# Designing a nanobody against an EthD domain-containing protein

The target was an EthD domain-containing protein from an Actinomycetes bacterium, and the sequence used may cover only one domain.

Target sequence: MICFLSARRLKPGAFDDFRRAWEPERWPPEAIRAYHLSSPDDENLVVSFGLYEGGLADRERIRDGHGDDAGRLNRIADHVEETLLEGVFEVVEEVEPAGA

Starting nanobody (VHH) sequence: DVQLVESGGGLVQPGGSLRLSCAASGDIFEIKRMGWYRQAPGKQRELVATINDGGSTNYADSVKGRFTISRDNAKNTVYLQMNSLRPEDTAVYYCNALVSGYGDISLQYWGQGTLVTVSS

Modelled complex:
Amino acid sequence: MICFLSARRLKPGAFDDFRRAWEPERWPPEAIRAYHLSSPDDENLVVSFGLYEGGLADRERIRDGHGDDAGRLNRIADHVEETLLEGVFEVVEEVEPAGA
Amino acid sequence: DVQLVESGGGLVQPGGSLRLSCAASGDIFEIKRMGWYRQAPGKQRELVATINDGGSTNYADSVKGRFTISRDNAKNTVYLQMNSLRPEDTAVYYCNALVSGYGDISLQYWGQGTLVTVSS
Repeated sequence: MICFLSARRLKPGAFDDFRRAWEPERWPPEAIRAYHLSSPDDENLVVSFGLYEGGLADRERIRDGHGDDAGRLNRIADHVEETLLEGVFEVVEEVEPAGA
Repeated sequence: DVQLVESGGGLVQPGGSLRLSCAASGDIFEIKRMGWYRQAPGKQRELVATINDGGSTNYADSVKGRFTISRDNAKNTVYLQMNSLRPEDTAVYYCNALVSGYGDISLQYWGQGTLVTVSS
């Protein structure tokens, strides 16, 4: 399982526009789920990440499975003040709470 | 470890020009984006300009047409050419970079800042 993650500070009030720009043309079959997280200390700070089946060796194919990535990144940039971190991560442990 | 060092700040008259430089050094595989931010006394830090590894630029509205960002990838250096300077441009200017050390993870780094004063 791998995770595509970005931590961004958006331009003030830009979440709805960012969210529309962020939407990919399609989702690859490896896609499990994605999240957008906001901060109570900075409403414009957004962490976005997606979880995908597969390994790090699959990352380019999985990324390409979203469609026109260059155009999408340009549209996202219009709503972003600052990017703090971005990358692909391997999920090394998934913890299931007791009582499932 | 990555370090960013700014230079080129100083005192200049309104209407004048300055060129800022920022050199990145350390464990650098790739620099995804470099940029300039500024902070005036009593104000929040604000974006001035960014340039990504493909050469695409983004400018704050307040500096469009007056400031130009460029980069020299061979030297891991970004420049900010500031023309038609105004008293409102007085601030500490900070270099910023999104840097990959080894592979797929990029982290943000900041310089120590260089003071620009625009005053008659």

The site lay along the target's strand residues Glu81 to Phe89 and the neighboring helices. The nanobody's CDR3 initially ran beside this stretch, pairing backbone to backbone with target Leu84, Glu86 and Val88, while framework residues Tyr37 and Leu47 hydrogen-bonded to target Glu81.

All structures and binding effects here were computed, and experiments might show something different. Residues are numbered sequentially along each chain, without an antibody numbering scheme. Each trial altered the nanobody and was compared with the baseline, the best design up to that point.

## Trial 1: Ser106→His and Leu107→Tyr

Together, Ser106→His and Leu107→Tyr in CDR3 were predicted to impair binding. Ser106 had paired its backbone with target Glu86, and Leu107 had packed against target Leu85. The variant could not be placed reliably. Larger rings may have crowded the paired backbones, though neither substitution could be blamed individually.

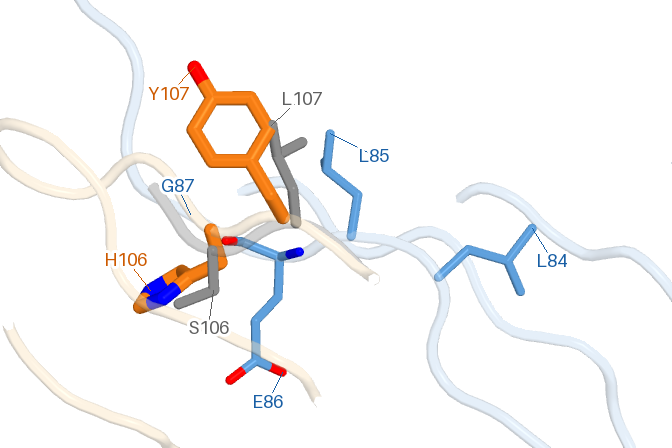
Ser106→His and Leu107→Tyr, overlaid on the earlier pose by target Leu85 and Glu86, with old side chains gray, new ones orange and target residues blue. Here and below, any dashes link polar atoms that lie close in one sampled model; the discussion ignores those that don't recur across predictions.

## Trial 2: Arg33→Ile and Ser106→Ala

Arg33→Ile in CDR1 with Ser106→Ala in CDR3 had a large positive predicted effect, and this design became the baseline. Ile33, like the arginine, only grazed target Thr83. Ala106 kept the backbone bond to target Glu86, while nanobody Leu98 lost its packing there. These contacts did not explain the gain or show which substitution supplied it.

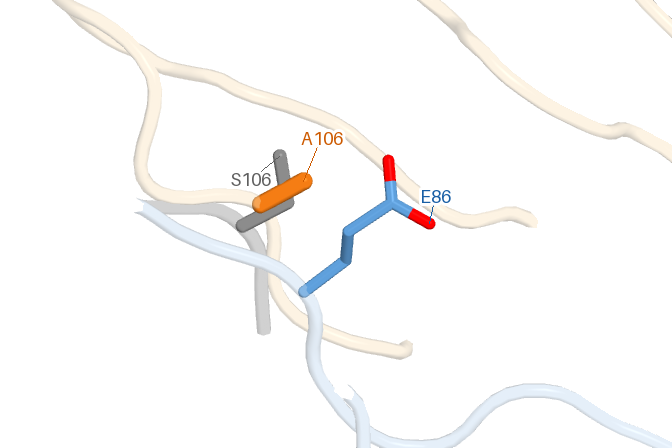
Ser106→Ala beside target Glu86.

## Trial 3: Lys32→Tyr and Ile33→Ala

The CDR1 pair Lys32→Tyr and Ile33→Ala was predicted to impair binding severely. Lys32 had only brushed target Glu86, and Ile33 target Thr83, yet the variant had no dependable binding position. Losing a positive charge near the acidic strand, or bulk that supported the loops, might have been responsible.

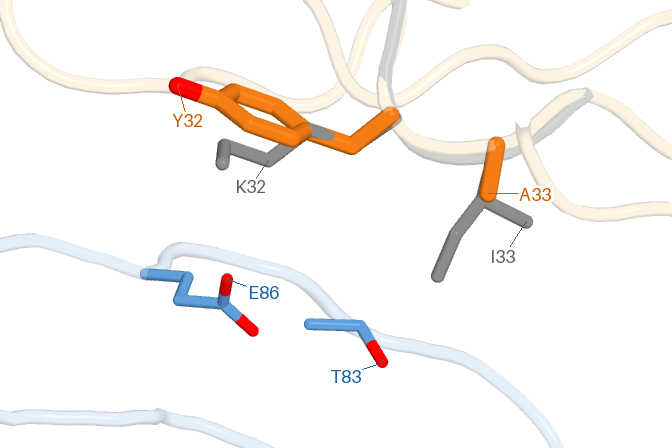
Lys32→Tyr and Ile33→Ala, overlaid on the earlier pose near target Thr83 and Glu86.

## Trial 4: Leu98→Ser and Ile105→Val

The predicted effect of Leu98→Ser and Ile105→Val, both in CDR3, was strongly negative. Leu98 had rested on target Thr83 and Leu85, and Ile105 on target Phe89. Both replacements were smaller, and serine was also polar, so reduced hydrophobic packing plausibly explained why no clear pose emerged.

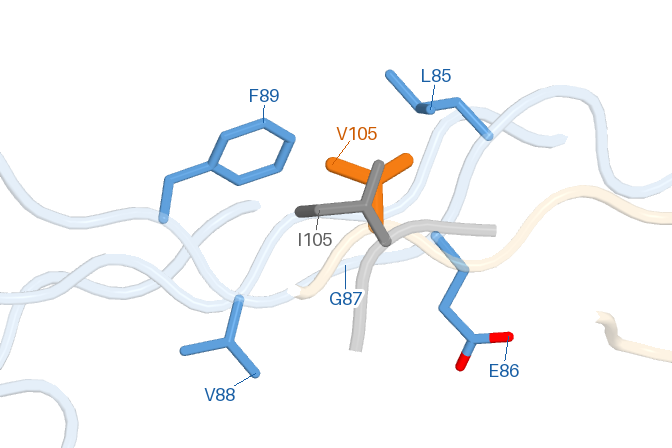
Ile105→Val beside the target stretch from Leu85 to Phe89.

## Trial 5: Asn58→Tyr and Ala106→Ser

Combining Asn58→Tyr in CDR2 with the CDR3 reversion Ala106→Ser was predicted to impair binding. Asn58 had hydrogen-bonded to the backbone of target Ala77, whereas Tyr58 bonded to target Lys11. Ser106 kept the backbone link to target Glu86, and nanobody Leu98 regained its packing there. Recovering that contact was not enough to make the pair favorable.

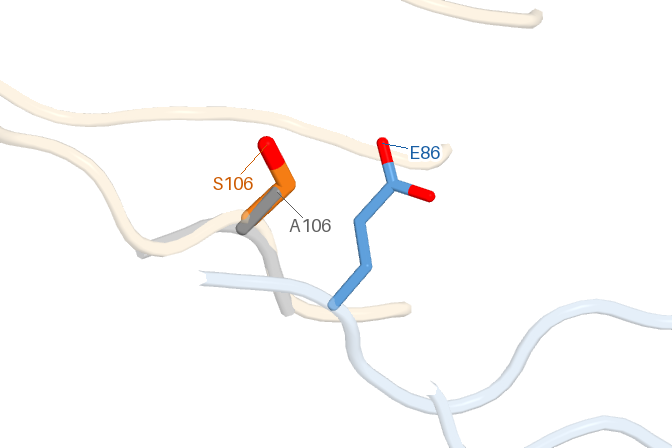
Ala106→Ser next to target Glu86.

## Trial 6: Ala106→Gly and Gln108→Thr

For Ala106→Gly with Gln108→Thr in CDR3, the predicted effect was sharply negative. Ala106 had paired with target Glu86, while Gln108 had hydrogen-bonded to target Glu82 and both paired with and packed on target Leu84. The variant's placement was uncertain. Glycine may have loosened the backbone, or threonine's branch may have fitted poorly.

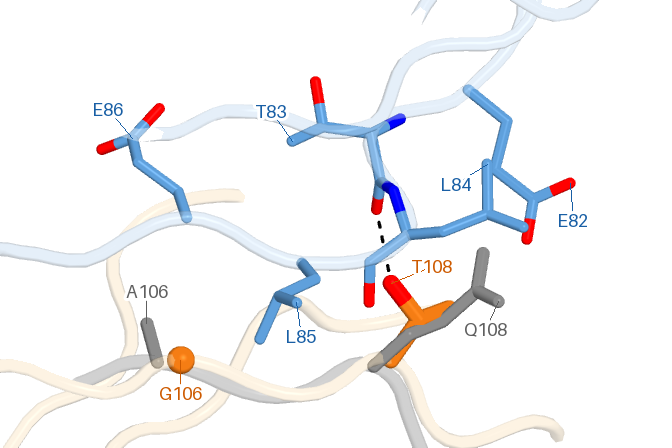
Gln108→Thr and Ala106→Gly along target Glu82 to Glu86.

## Trial 7: Ile33→Glu and Asn58→Glu

Ile33→Glu in CDR1 and Asn58→Glu in CDR2 were together predicted to impair binding greatly. Ile33 had skimmed target Thr83, and Asn58 had bonded to the backbone of target Ala77. No trustworthy pose remained. Repulsion was a reasonable inference, since the new negative charges would have faced a surface carrying target Asp78, Glu81, Glu82 and Glu86.

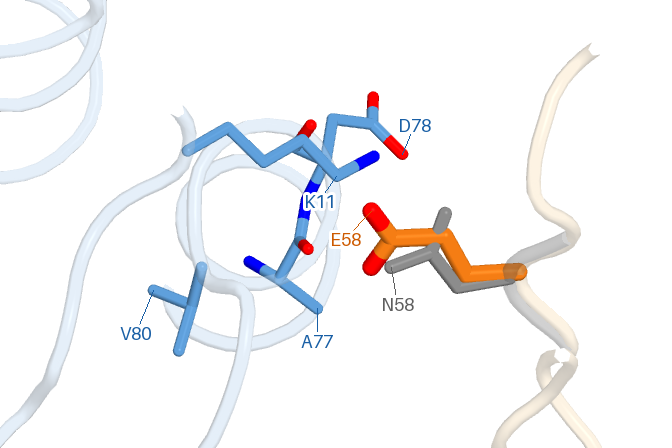
Asn58→Glu, overlaid on the earlier pose near target Lys11, Ala77, Asp78 and Val80.

## Trial 8: Ile33→Ser and Leu107→Ser

A large negative effect was predicted for Ile33→Ser in CDR1 with Leu107→Ser in CDR3. Ile33 had made little contact with target Thr83, but Leu107 had packed on target Leu85, a hydrophobic contact that serine would struggle to replace. The variant found no convincing position, and either substitution could have contributed.

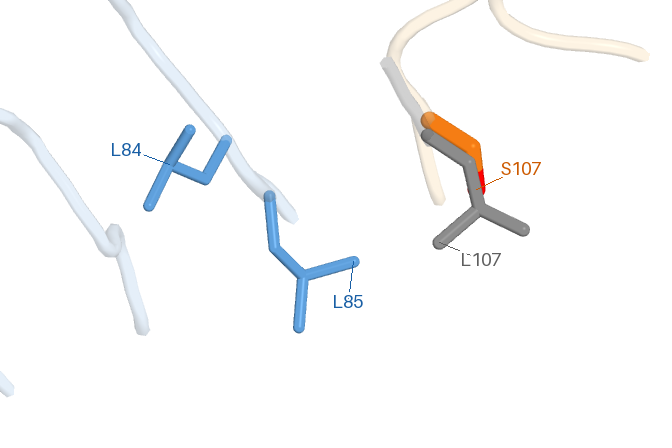
Leu107→Ser near target Leu84 and Leu85.

## Trial 9: Ser56→Asn

Ser56→Asn in CDR2 left predicted binding about the same. Serine had scarcely reached target Asn74, while the longer asparagine hydrogen-bonded to it and packed against it. Such a bond may gain little when it replaces bonds to water. The substitution was not kept.

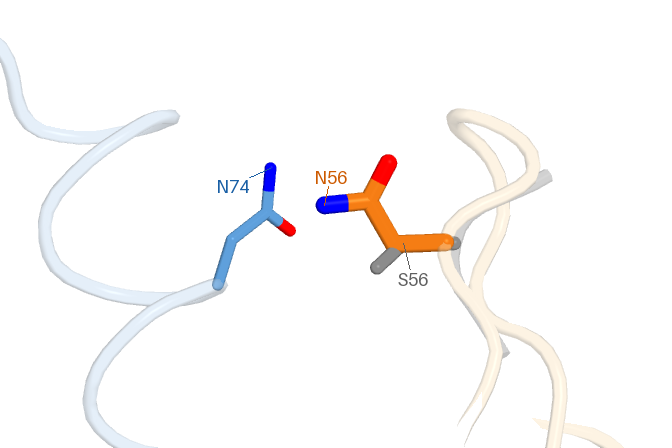
Ser56→Asn beside target Asn74.

## Trial 10: Leu107→Ile and Gln108→Phe

Leu107→Ile and Gln108→Phe in CDR3 had a strongly negative predicted effect. The original residues had engaged target Leu85, and target Glu82 and Leu84, respectively, but the variant could not be positioned with confidence. Phenylalanine could not donate a side-chain hydrogen bond to Glu82, and isoleucine's earlier branch may have altered the fit against Leu85.

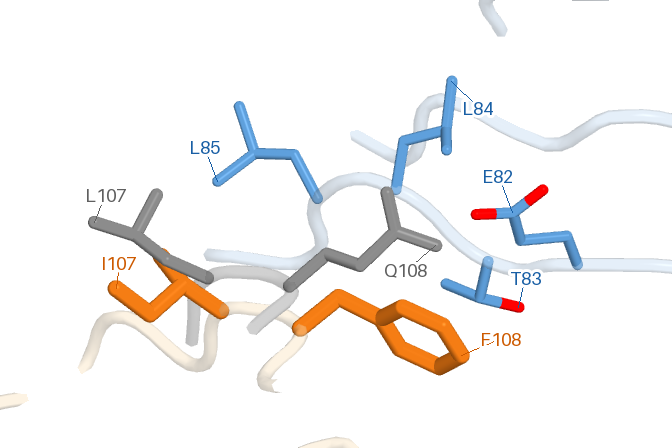
Gln108→Phe and Leu107→Ile along target Glu82 to Leu85.

## Trial 11: Ser56→Thr and Leu98→Arg

Ser56→Thr in CDR2 plus Leu98→Arg in CDR3 was predicted to impair binding substantially. Ser56 had lain at the margin of target Asn74, while Leu98 had packed on target Thr83 and Leu85. The resulting pose was unreliable. Arginine was the likelier cause, since a long, charged side chain might suit that packing site poorly despite the acidic surroundings.

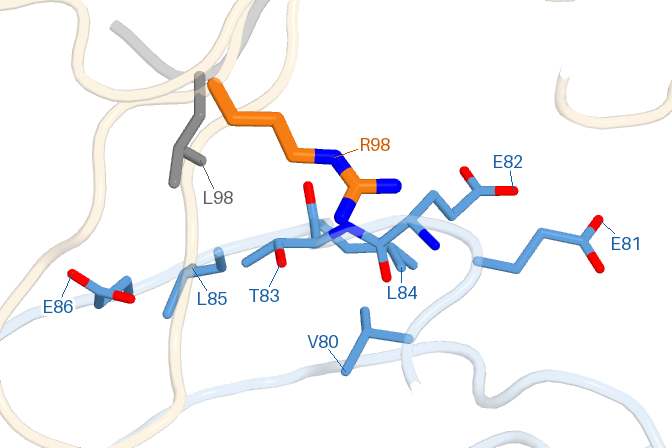
Leu98→Arg, overlaid on the earlier pose along target Val80 to Glu86.

## Trial 12: Asn58→Tyr

On its own, Asn58→Tyr in CDR2 had a negative predicted effect. The hydrogen bond again moved from the backbone of target Ala77 to target Lys11, and nanobody Tyr37 lost its packing on target Glu82. The ring may have nudged the interface out of place. This substitution could therefore have accounted for trial 5 without any penalty from Ser106.

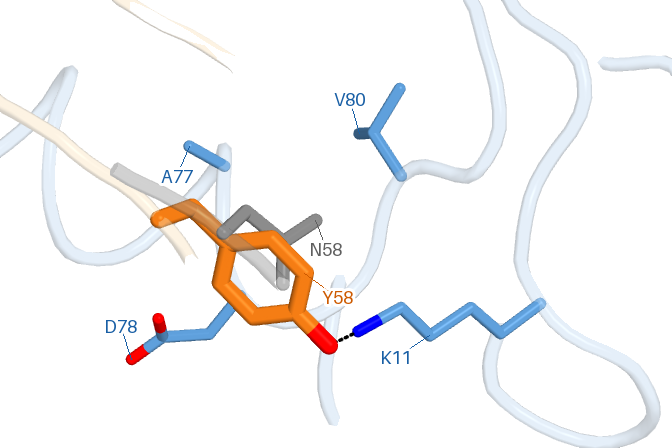
Asn58→Tyr among target Lys11, Ala77, Asp78 and Val80.

## Trial 13: Ala106→Ile

The single CDR3 substitution Ala106→Ile was predicted to impair binding severely. Alanine had paired with target Glu86 through its backbone, and with isoleucine no credible pose was found. Although isoleucine generally suits strands, this position appeared to have little room, consistent with the histidine variant in trial 1.

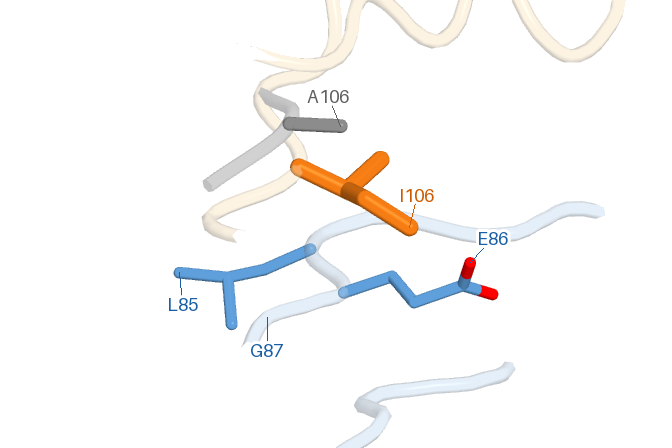
Ala106→Ile, overlaid on the earlier pose beside target Leu85, Glu86 and Gly87.

## Trial 14: Asp104→Trp

Asp104→Trp in CDR3 was predicted to improve binding and was carried into the baseline. Aspartate had packed on target Arg59 and Val88 and formed a salt bridge with Arg59. Tryptophan packed on target Leu56 and Arg59 and made a backbone hydrogen bond with Val88. Its broad ring, lying against leucine and arginine, apparently more than repaid the lost charge pair.

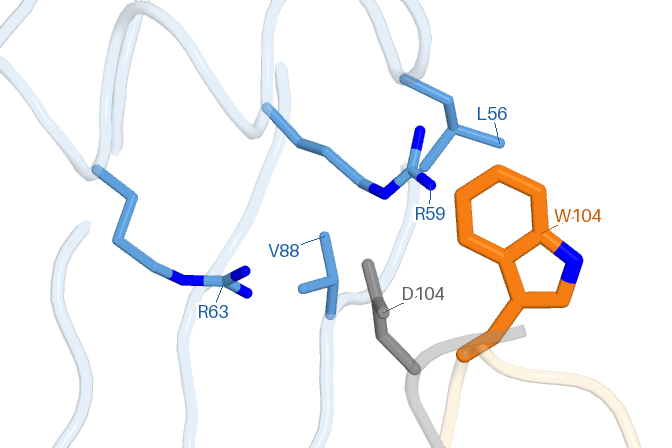
Asp104→Trp among target Leu56, Arg59, Arg63 and Val88.

## Trial 15: Asn58→Lys and Gln108→Ser

The predicted effect of Asn58→Lys in CDR2 with Gln108→Ser in CDR3 was positive, making this the new baseline. Asn58 had by then been bonding to target Lys11. Lys58 instead hydrogen-bonded to target Asn74, packed on Ala77 and formed a salt bridge with Asp78. Ser108 preserved glutamine's contacts with target Glu82 and Leu84.

Elsewhere in the nanobody, Trp110 gained a hydrogen bond and packing with target Glu82, and Leu98 regained target Glu86. Tyr37 lost its packing on Glu82, and Asn52 its bond to target Asn74. Lysine's charge may have helped, as may room left by serine for Trp110, but their contributions were not separated.

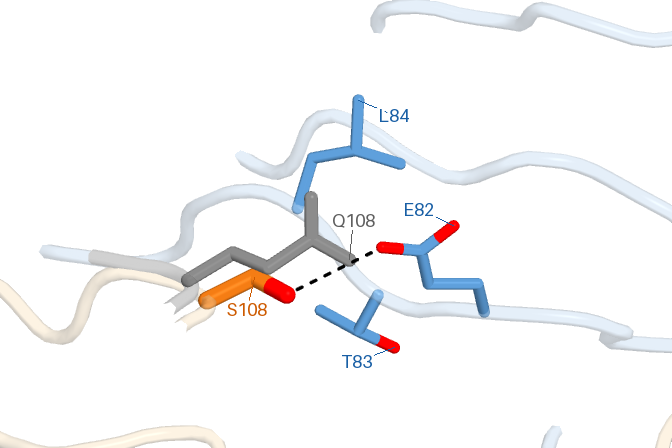
Gln108→Ser beside target Glu82, Thr83 and Leu84.

## Trial 16: Phe29→Tyr and Asn52→Tyr

With Phe29→Tyr in CDR1 and Asn52→Tyr in CDR2, the predicted effect was neutral, and the baseline stood. Neither original residue had a stable target contact, nor did Tyr29. Tyr52 packed on target Ala77, and nanobody Leu47 gained packing on target Glu81. These additions perhaps buried too little surface to matter.

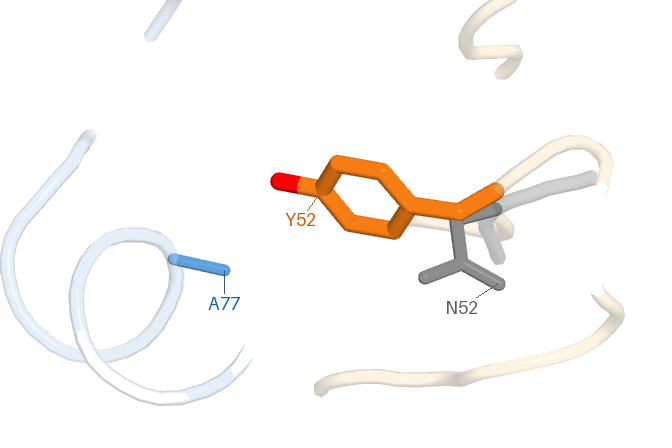
Asn52→Tyr near target Ala77.

## Trial 17: Lys58→Arg and Leu98→Asn

Lys58→Arg in CDR2 and Leu98→Asn in CDR3 were jointly predicted to impair binding greatly. Arg58 kept the salt bridge to target Asp78 and bonded to the backbone of target Asn74, but lost the packing on Ala77. Nanobody Asn52 regained its bond to Asn74. Asn98 still packed on target Thr83 and bonded to its backbone, but lost target Glu86. As in trials 4 and 11, replacing leucine with a polar residue was a plausible cause, though it was never tested alone.

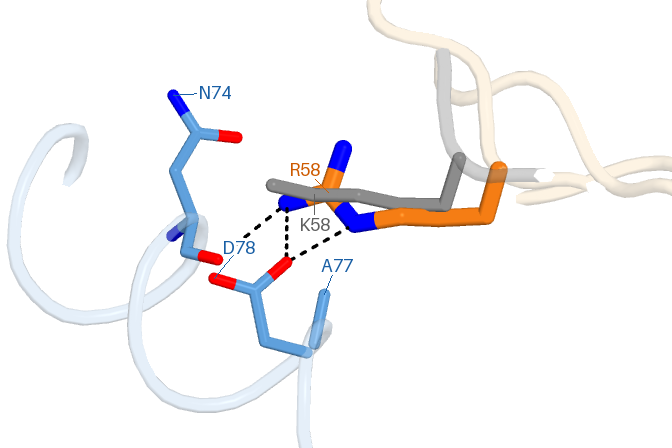
Lys58→Arg near target Asn74, Ala77 and Asp78.

## Trial 18: Asn52→Tyr and Tyr102→Thr

Asn52→Tyr in CDR2 with Tyr102→Thr in CDR3 made no appreciable difference to predicted binding and was not adopted. Tyr52 again added packing on target Ala77, while nanobody Leu98 lost its contact with target Glu86. Neither residue at position 102 engaged the target consistently, which may explain why shrinking it was tolerated.

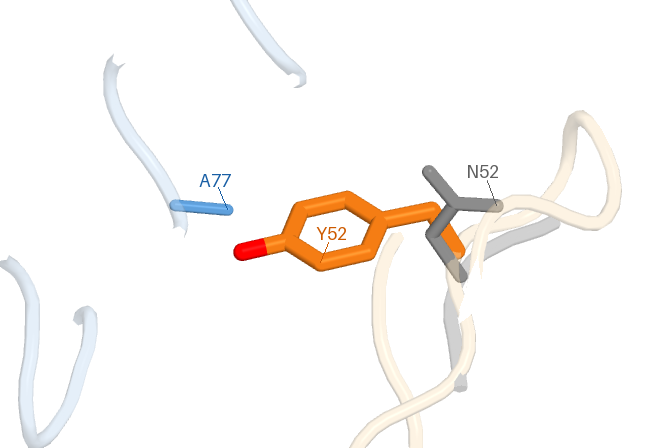
Asn52→Tyr alongside target Ala77.

## The resulting design

The best design came from trial 15 and carried Arg33→Ile, Asn58→Lys, Asp104→Trp, Ser106→Ala and Gln108→Ser. Its predicted binding was far better than that of the starting nanobody, with moderate confidence in the modelled interface.

Final nanobody sequence: DVQLVESGGGLVQPGGSLRLSCAASGDIFEIKIMGWYRQAPGKQRELVATINDGGSTKYADSVKGRFTISRDNAKNTVYLQMNSLRPEDTAVYYCNALVSGYGWIALSYWGQGTLVTVSS

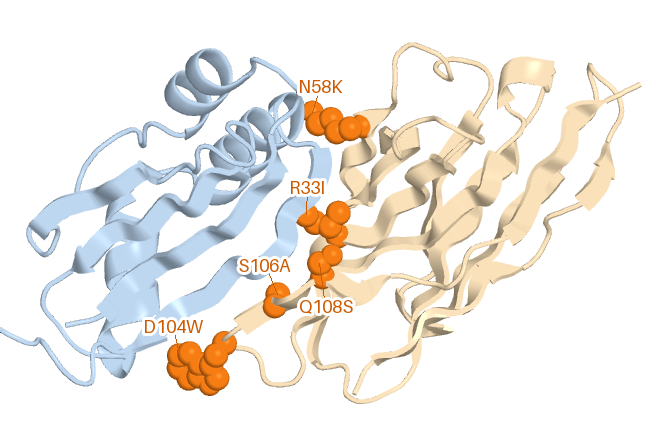
The whole final complex, with the target pale blue, the nanobody pale orange and side chains that differ from the start shown as orange spheres.

## What the predictions favor for this target

The predictions favored a CDR3 that paired through nanobody positions 104, 106 and 108 with the backbone of target Val88, Glu86 and Leu84. Position 104 suited a large aromatic against target Leu56 and Arg59, position 106 a small residue such as alanine, and position 108 a polar residue able to bond to target Glu82. Hydrophobic packing came from nanobody Leu98 on target Thr83 and Glu86, Ile105 on target Phe89, and Leu107 on target Leu85.

Around this core, the favored design had lysine at position 58, facing target Asp78, and Ser56 bonded to target Asn74. Framework residues Tyr37 and Leu47 held target Glu81, and Trp110 held target Glu82. Ile33 was worth retaining, although its role remained unexplained.

The clearest things to avoid were isoleucine at 106 and tyrosine at 58, each predicted to impair binding alone. Paired substitutions also argued, less directly, against polar residues at 98, replacing Leu107, glycine at 106, threonine or phenylalanine at 108, and added negative charge facing the acidic surface. Extra contacts from positions 52 and 56 brought no clear predicted benefit.